The target was a winged helix-turn-helix transcriptional regulator from Actinomycetes.

Target sequence: MSGLSTAVRVRILAHLLDSPATVTELTQDLGLSQAAVSNHLRILRHLNLAKGTREGKNVVYSLPDNHVRTMISEIFEHIQHEDDDFQ

Starting binder sequence: MSAAEFRRRARRLLREMRRLYRRHRDQFNDVARELLDDAQDALDAPPSDENSNRAFDALFDLLLAMIVAASPGSRELLRMFRELMQ

The two are predicted to dock like this:
């Protein structure tokens, strides 16, 4: 059950690399409950990998700054890319 | 990769993460320490797909946190994590 936690957090971060998102948008993208998505976002906030900004009744989540954006992008390139240094 | 090889690599990575954590404790919060303990507990538990997944999840979250928070030395952790995935 929890063996998919990394996949969920990777998908959330990949979404946030592309654009900010509300919990509702992430639940639709991931097919999870709002409670589950909110819990993953709480973990990401505690790790300083996401921030929430209130826009009216909703909180919009995004990557905290360009340093985080660059580091996350590099990590994903190294993990998912088979053409770099992978022999 | 065999489960035994995964566990050996995971233990080596966890040791290096603890070393980095001790050197830069003021840059990390309680979540990082909890993840270190979670990874250790998973690797000390009887080998299983579930416990290996628990260790992997904790190590991945730690990797993200340490690369973002710590400057020198954290890039080596990325290389070691890639070896864990091979």
């Amino acid at each position: 059950m929890s063996g998919l936690s990394t996949a969920v957090r990777v998908r959330i971060l990949a979404h946030l690399l592309d654009s900010p998102a509300t919990v509702t948008e992430l639940t639709q993208d991931l097919g999870l409950s709002q409670a589950a998505v909110s819990n993953h976002l709480r973990i990401l906030r505690h790790l300083n990998l996401a921030k929430g900004t209130r826009e009216g009744k909703n909180v919009v989540y995004s990557l905290p700054d360009n340093h985080v954006r660059t580091m996350i992008s590099e990590i994903f390139e190294h993990i998912q890319h088979e053409d770099d240094d992978f022999q | 990769m065999s489960a035994a090889e995964f566990r050996r690599r995971a233990r080596r990575l966890l040791r290096e993460m603890r070393r980095l954590y001790r050197r830069h404790r003021d840059q990390f919060n309680d979540v990082a320490r909890e993840l270190l303990d979670d990874a250790q507990d998973a690797l000390d538990a009887p080998p299983s797909d579930e416990n290996s997944n628990r260790a992997f999840d904790a190590l991945f979250d730690l990797l993200l946190a340490m690369i973002v928070a710590a400057s020198p030395g954290s890039r080596e952790l990325l290389r070691m994590f890639r070896e864990l995935m091979q």

All structures here were computed, so every effect on binding is a prediction rather than a measurement.

The first mutant combined I67->V in binder helix 3 with L78->I in helix 4. I67 had rested against target M71 and I75, and L78 against target I75 and H78. The predicted verdict was a gain. Both new residues kept those partners, while binder L64 reached target L13 and binder R82 left target H78. Small changes of hydrophobic shape may have improved the fit. This mutant became the current lead.

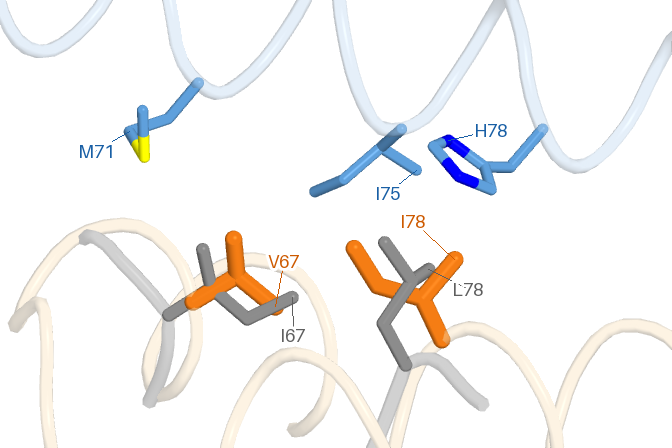
I67->V and L78->I beside target M71, I75 and H78, with old side chains gray, new ones orange and target residues blue. In every panel, a dashed line is a polar contact in that particular model; a bond that most other predictions lack is treated as absent in the text.

Next came N29->D and V67->I. N29, in a binder loop, had hydrogen-bonded to the backbone of target H46, and V67 had touched target M71 and I75. According to the model, the pair likely diminished binding greatly. The binder shifted, D29 held no lasting contact, and I67 kept only M71. Aspartate lacks asparagine's hydrogen-bond donor, which may explain the lost bond, though neither substitution was tested alone.

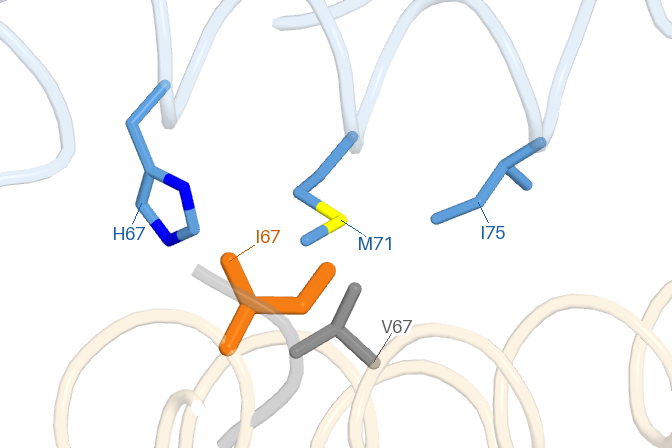
V67->I near target H67, M71 and I75.

D57->N and R75->S altered two polar contacts: binder D57 had hydrogen-bonded to the backbone and side chain of target T6, and binder R75 had formed a salt bridge with target E74. Carrying both, the binder was predicted to bind more weakly than the current lead. N57 kept only the side-chain bond, and S75 found no steady partner. Either loss could have contributed.

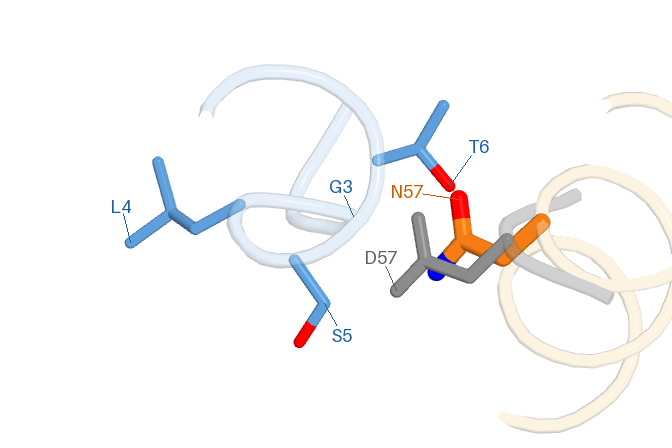
D57->N alongside target G3, L4, S5 and T6.

D57->E, L64->R and A65->P all fell in binder helix 3. D57 had engaged target S5 and T6, L64 had met target L13 and L49, and A65 had grazed target L47. The computed verdict was a large loss. The binder could not be placed reliably, leaving no contacts to interpret. A charge among leucines and a proline within a helix were both plausible causes.

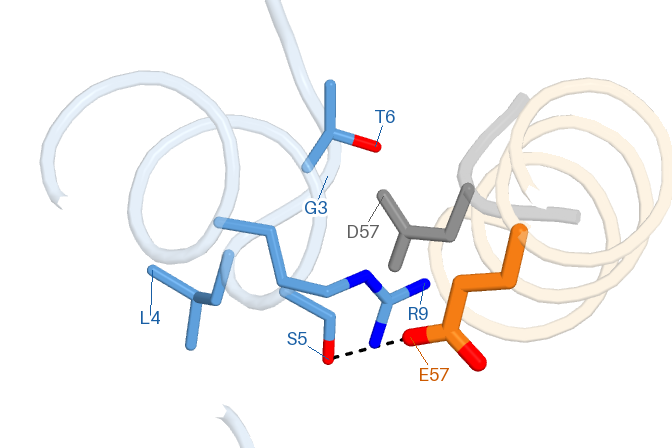
D57->E with target S5, T6 and R9.

Another mutant joined V31->T in helix 2 to L63->M and A65->Y in helix 3. V31 had lain against target H46 and L47, while L63 and A65 had only brushed target I75 and L47, respectively. The model suggested that these likely enhanced binding. T31 kept both partners, M63 settled against I75, and Y65 against L47. Fuller hydrophobic contact there may have outweighed lost contacts with target L13 and M71. All three were carried into the current lead.

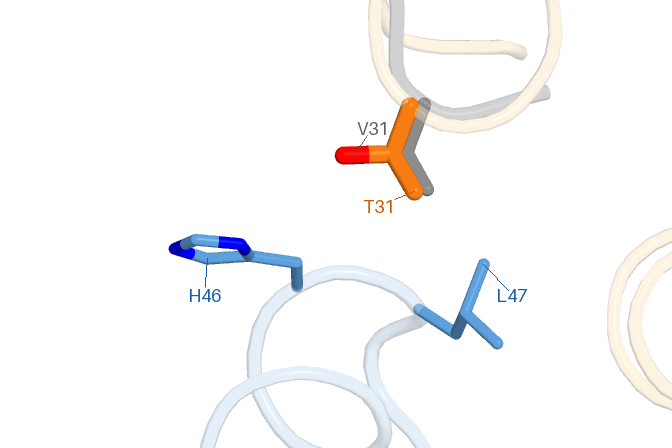
V31->T next to target H46 and L47.

D57->S and V68->I followed. Binder D57 had contacted target G3, S5 and T6; binder V68 had nestled among target L49, V68 and I72, with a backbone hydrogen bond to target H67. With this pair, the modelled interaction was weaker than the current lead's. S57 bonded to target R9 instead. I68 kept the backbone bond but traded L49 and I72 for target M71, suggesting that a larger side chain sat less well there.

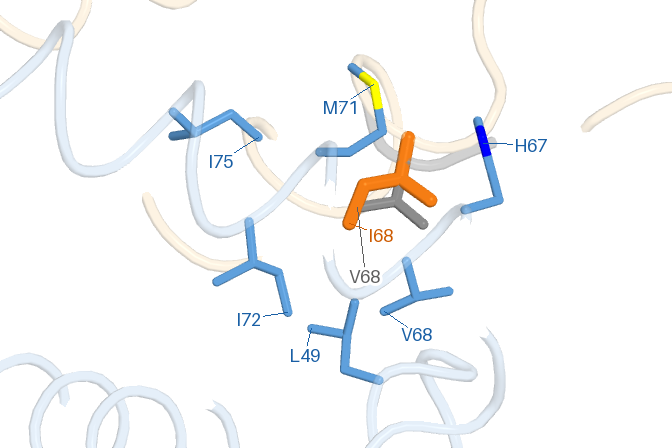
Binder V68->I among target L49, H67, V68, M71 and I72.

D57->N was then paired with F60->I, one helical turn away. D57 had hydrogen-bonded to target T6, and the F60 ring had covered target T6 and V10. The prediction came out as a large loss. N57 again lacked the bond to the T6 backbone, and I60 only skimmed V10. Isoleucine probably could not span the surface that the ring had covered.

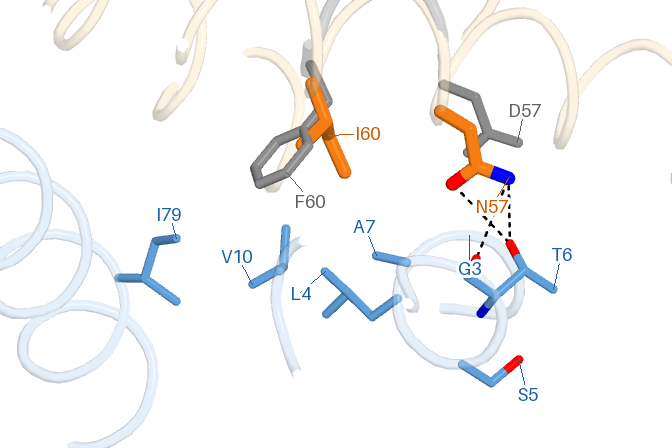
D57->N and F60->I near target S5, T6 and V10.

S52->D and V67->G changed helix 3 residues that had touched target M1 and I75, respectively. By the model's account, they likely weakened binding sharply. D52 had no stable partner, and G67 made only glancing contact with target M71. Glycine removes the hydrophobic side chain and tends to loosen helices, and either effect may have mattered.

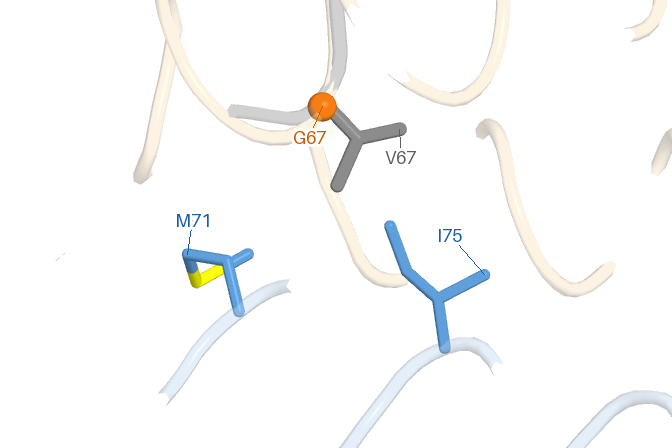
V67->G beside target M71 and I75.

The next mutant carried T31->I, L35->E and V68->L. T31 had touched target H46 and L47, L35 had also met L47, and binder V68 had sat against target L49, V68 and I72. Its predicted interaction was far weaker than that of the current lead. The binder moved, E35 formed a salt bridge with target R9, and L68 lost L49 and I72, as I68 had. The new charge pair apparently could not offset the disturbed packing.

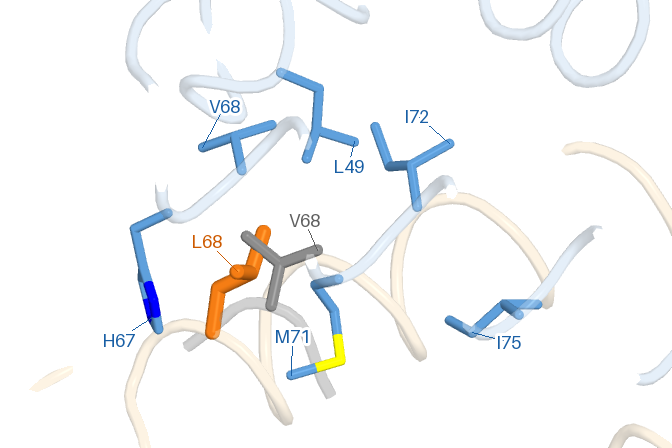
Binder V68->L among target L49, H67, V68, M71 and I72.

T31->Q and D57->I replaced binder residues that had contacted target H46 and L47, and target G3, S5 and T6, respectively. The modelled verdict was a large loss. Q31 retained only L47, and I57 lay loosely by target S5, T6 and R9. An isoleucine side chain cannot hydrogen-bond, which may have compounded the loss of H46.

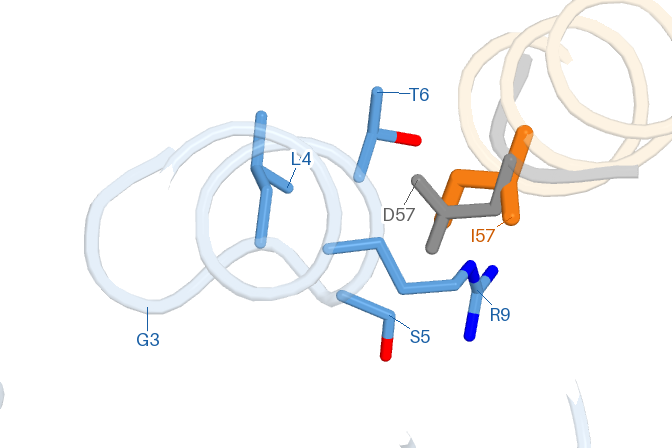
D57->I with target G3, S5, T6 and R9.

F56->L and R75->K came next. Binder F56 had leaned on target M1, S2 and T6, and binder R75 had paired with target E74. The model indicated that binding was likely diminished. K75 preserved the salt bridge, whereas L56 made no lasting contact, so the missing aromatic ring seemed the likelier cause.

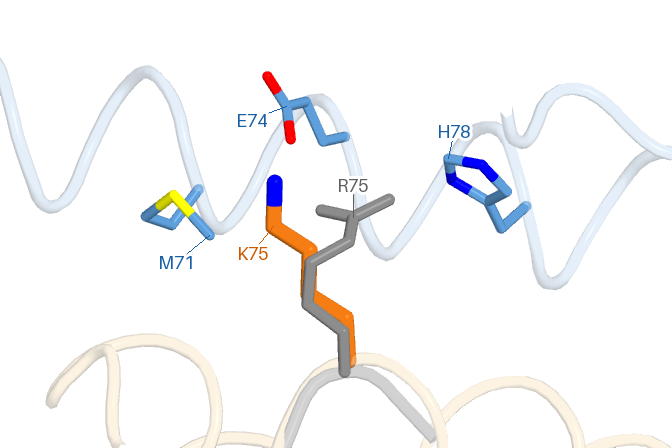
R75->K near target M71, E74 and H78.

N51->S and M63->L both lay in helix 3, where N51 had no regular target partner and M63 had rested on target I75. Bearing these, the binder was expected to bind far more weakly than the current lead. S51 also lacked a partner, and L63 scarcely reached I75. Methionine's longer reach may have mattered, but the contacts did not fully explain so large a drop.

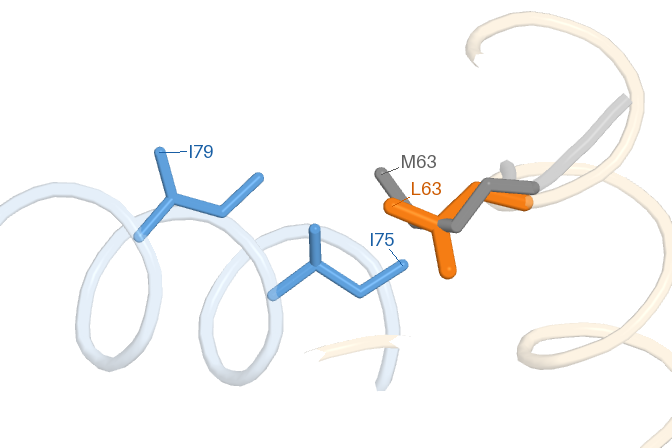
M63->L beside target I75 and I79.

D57->T was combined with Y65->F. D57 had touched target G3 and S5 and hydrogen-bonded to T6, while Y65 had lain on target L47. The computed verdict was a gain. F65 kept L47, but T57 only grazed target S5, T6 and R9. These contacts did not explain the improvement, although phenylalanine may have better suited a leucine neighbor. The aspartate's hydrogen bonds were evidently dispensable in this pairing, and the mutant became the current lead.

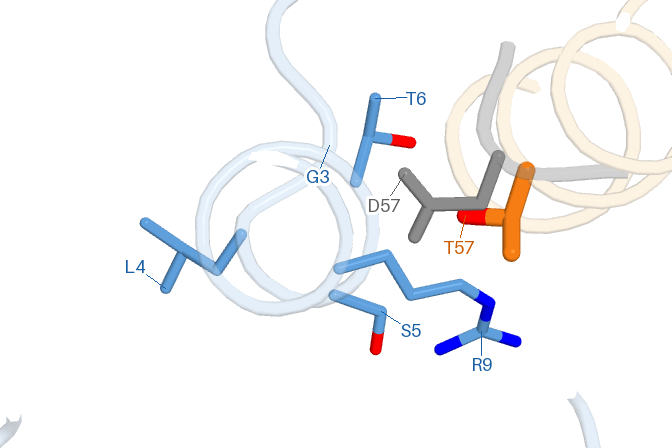
D57->T alongside target S5, T6 and R9.

Q27->N altered a binder loop residue with no steady contact, and I78->L one that had met target I75 and H78. Going by the model, the pair likely reduced binding. N27 remained unengaged, and L78 kept both partners and added target F86, but binder T31 and L35 came away from target L47. That loosening of helix 2 may have outweighed the added contact.

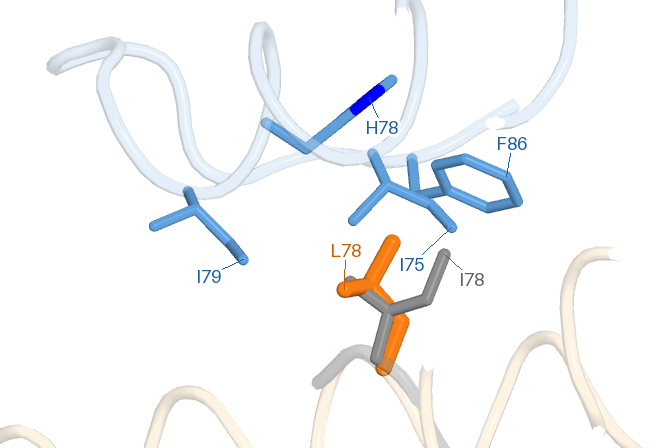
I78->L with target I75, H78, I79 and F86.

R75->L and R82->D removed positive charges from helix 4. R75 had formed the salt bridge to target E74, while R82 had touched target I79 and hydrogen-bonded to the backbone of target H78. The resulting interaction was predicted to be weaker than the current lead's. L75 merely brushed target M71, and D82 target I79 and H81. Losing the arginines' polar bonds probably hurt, and contacts with target H46 and L47 also slipped.

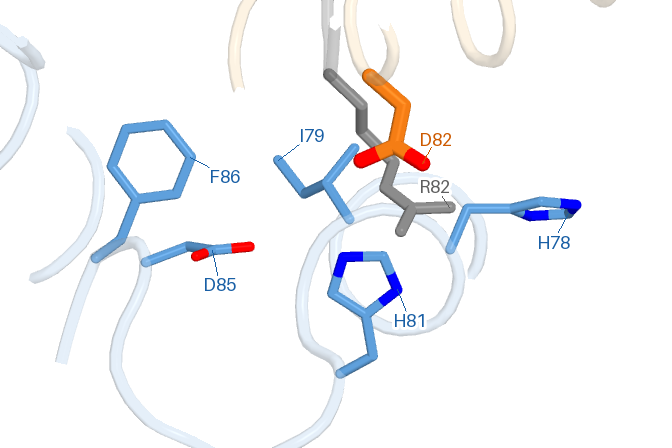
R82->D near target H78, I79 and H81.

F6->V, V68->G and R82->Y were tried together. F6, in helix 1, had no steady target contact; binder V68 had touched target L49, V68, M71 and I72; and R82 had engaged target H78 and I79. The predicted verdict was a large loss. No dependable arrangement of the complex emerged. Stripping the side chain from binder position 68 was a plausible cause, but the other substitutions could not be excluded.

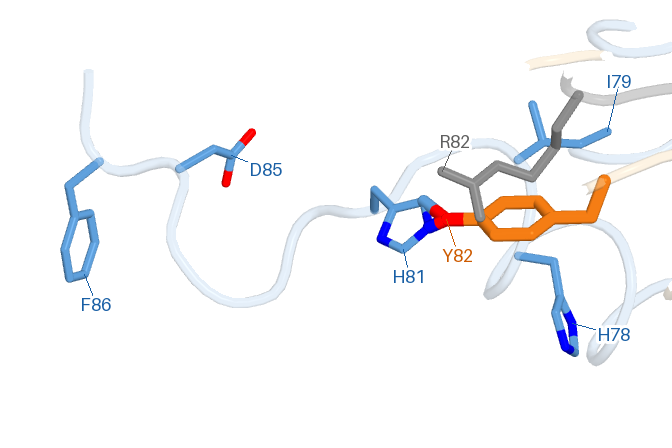
R82->Y beside target H78, I79 and H81.

F56->I and F65->L exchanged aromatic rings in helix 3 for aliphatic side chains. F56 had contacted target S2 and T6, and F65 target L47. From what the model showed, binding likely diminished. I56 hardly reached T6, nor L65 L47, and binder T31 and L35 lost L47, although T31 gained a hydrogen bond to target H46. The smaller side chains probably covered too little surface.

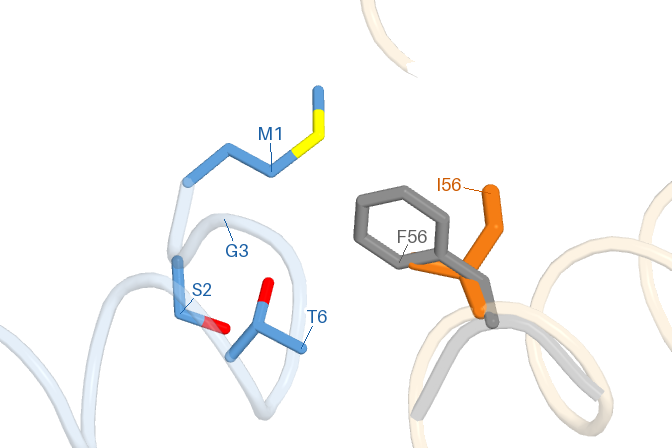
F56->I with target M1, S2, G3 and T6.

The best design overall carried V31->T, D57->T, L63->M, A65->F, I67->V and L78->I relative to the start, and was predicted to bind far better than the starting binder.

Final binder sequence: MSAAEFRRRARRLLREMRRLYRRHRDQFNDTARELLDDAQDALDAPPSDENSNRAFTALFDLMLFMVVAASPGSRELIRMFRELMQ

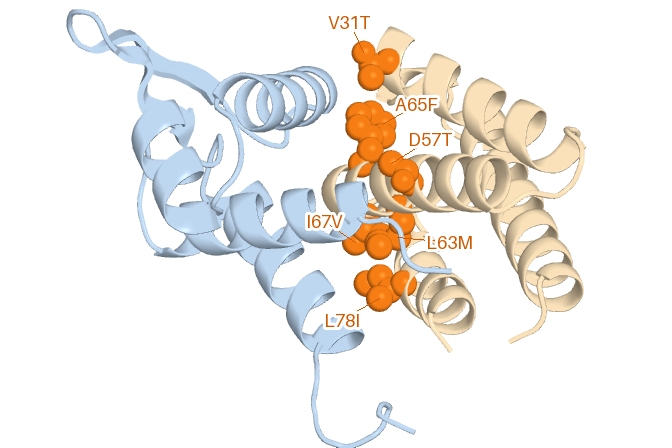
The final complex, with the target pale blue, the binder pale orange and side chains that differ from the start as orange spheres.

Because substitutions always came in groups, the preferences at single positions remained inferences. The predictions favored a largely hydrophobic face on binder helix 3, with aromatic F56 and F60 around target T6, F65 on target L47, and M63, L64 and V67 against target I75. Binder position 68 did best as valine, which reached target L49 and I72 where isoleucine and leucine did not. On either side, binder T31 and L35 met target L47, and binder I78 met target I75 and H78.

The favored design also kept polar links from binder N29 to the target H46 backbone, binder D61 (never varied) to target R9, binder R75 to target E74, and binder R82 to the target H78 backbone. Threonine was accepted at binder position 57 despite making little contact. The predictions disfavored mutants that traded the interface's aromatic rings for smaller side chains, removed those arginines, put charges at hydrophobic positions 35 or 64, or introduced glycine or proline into helix 3.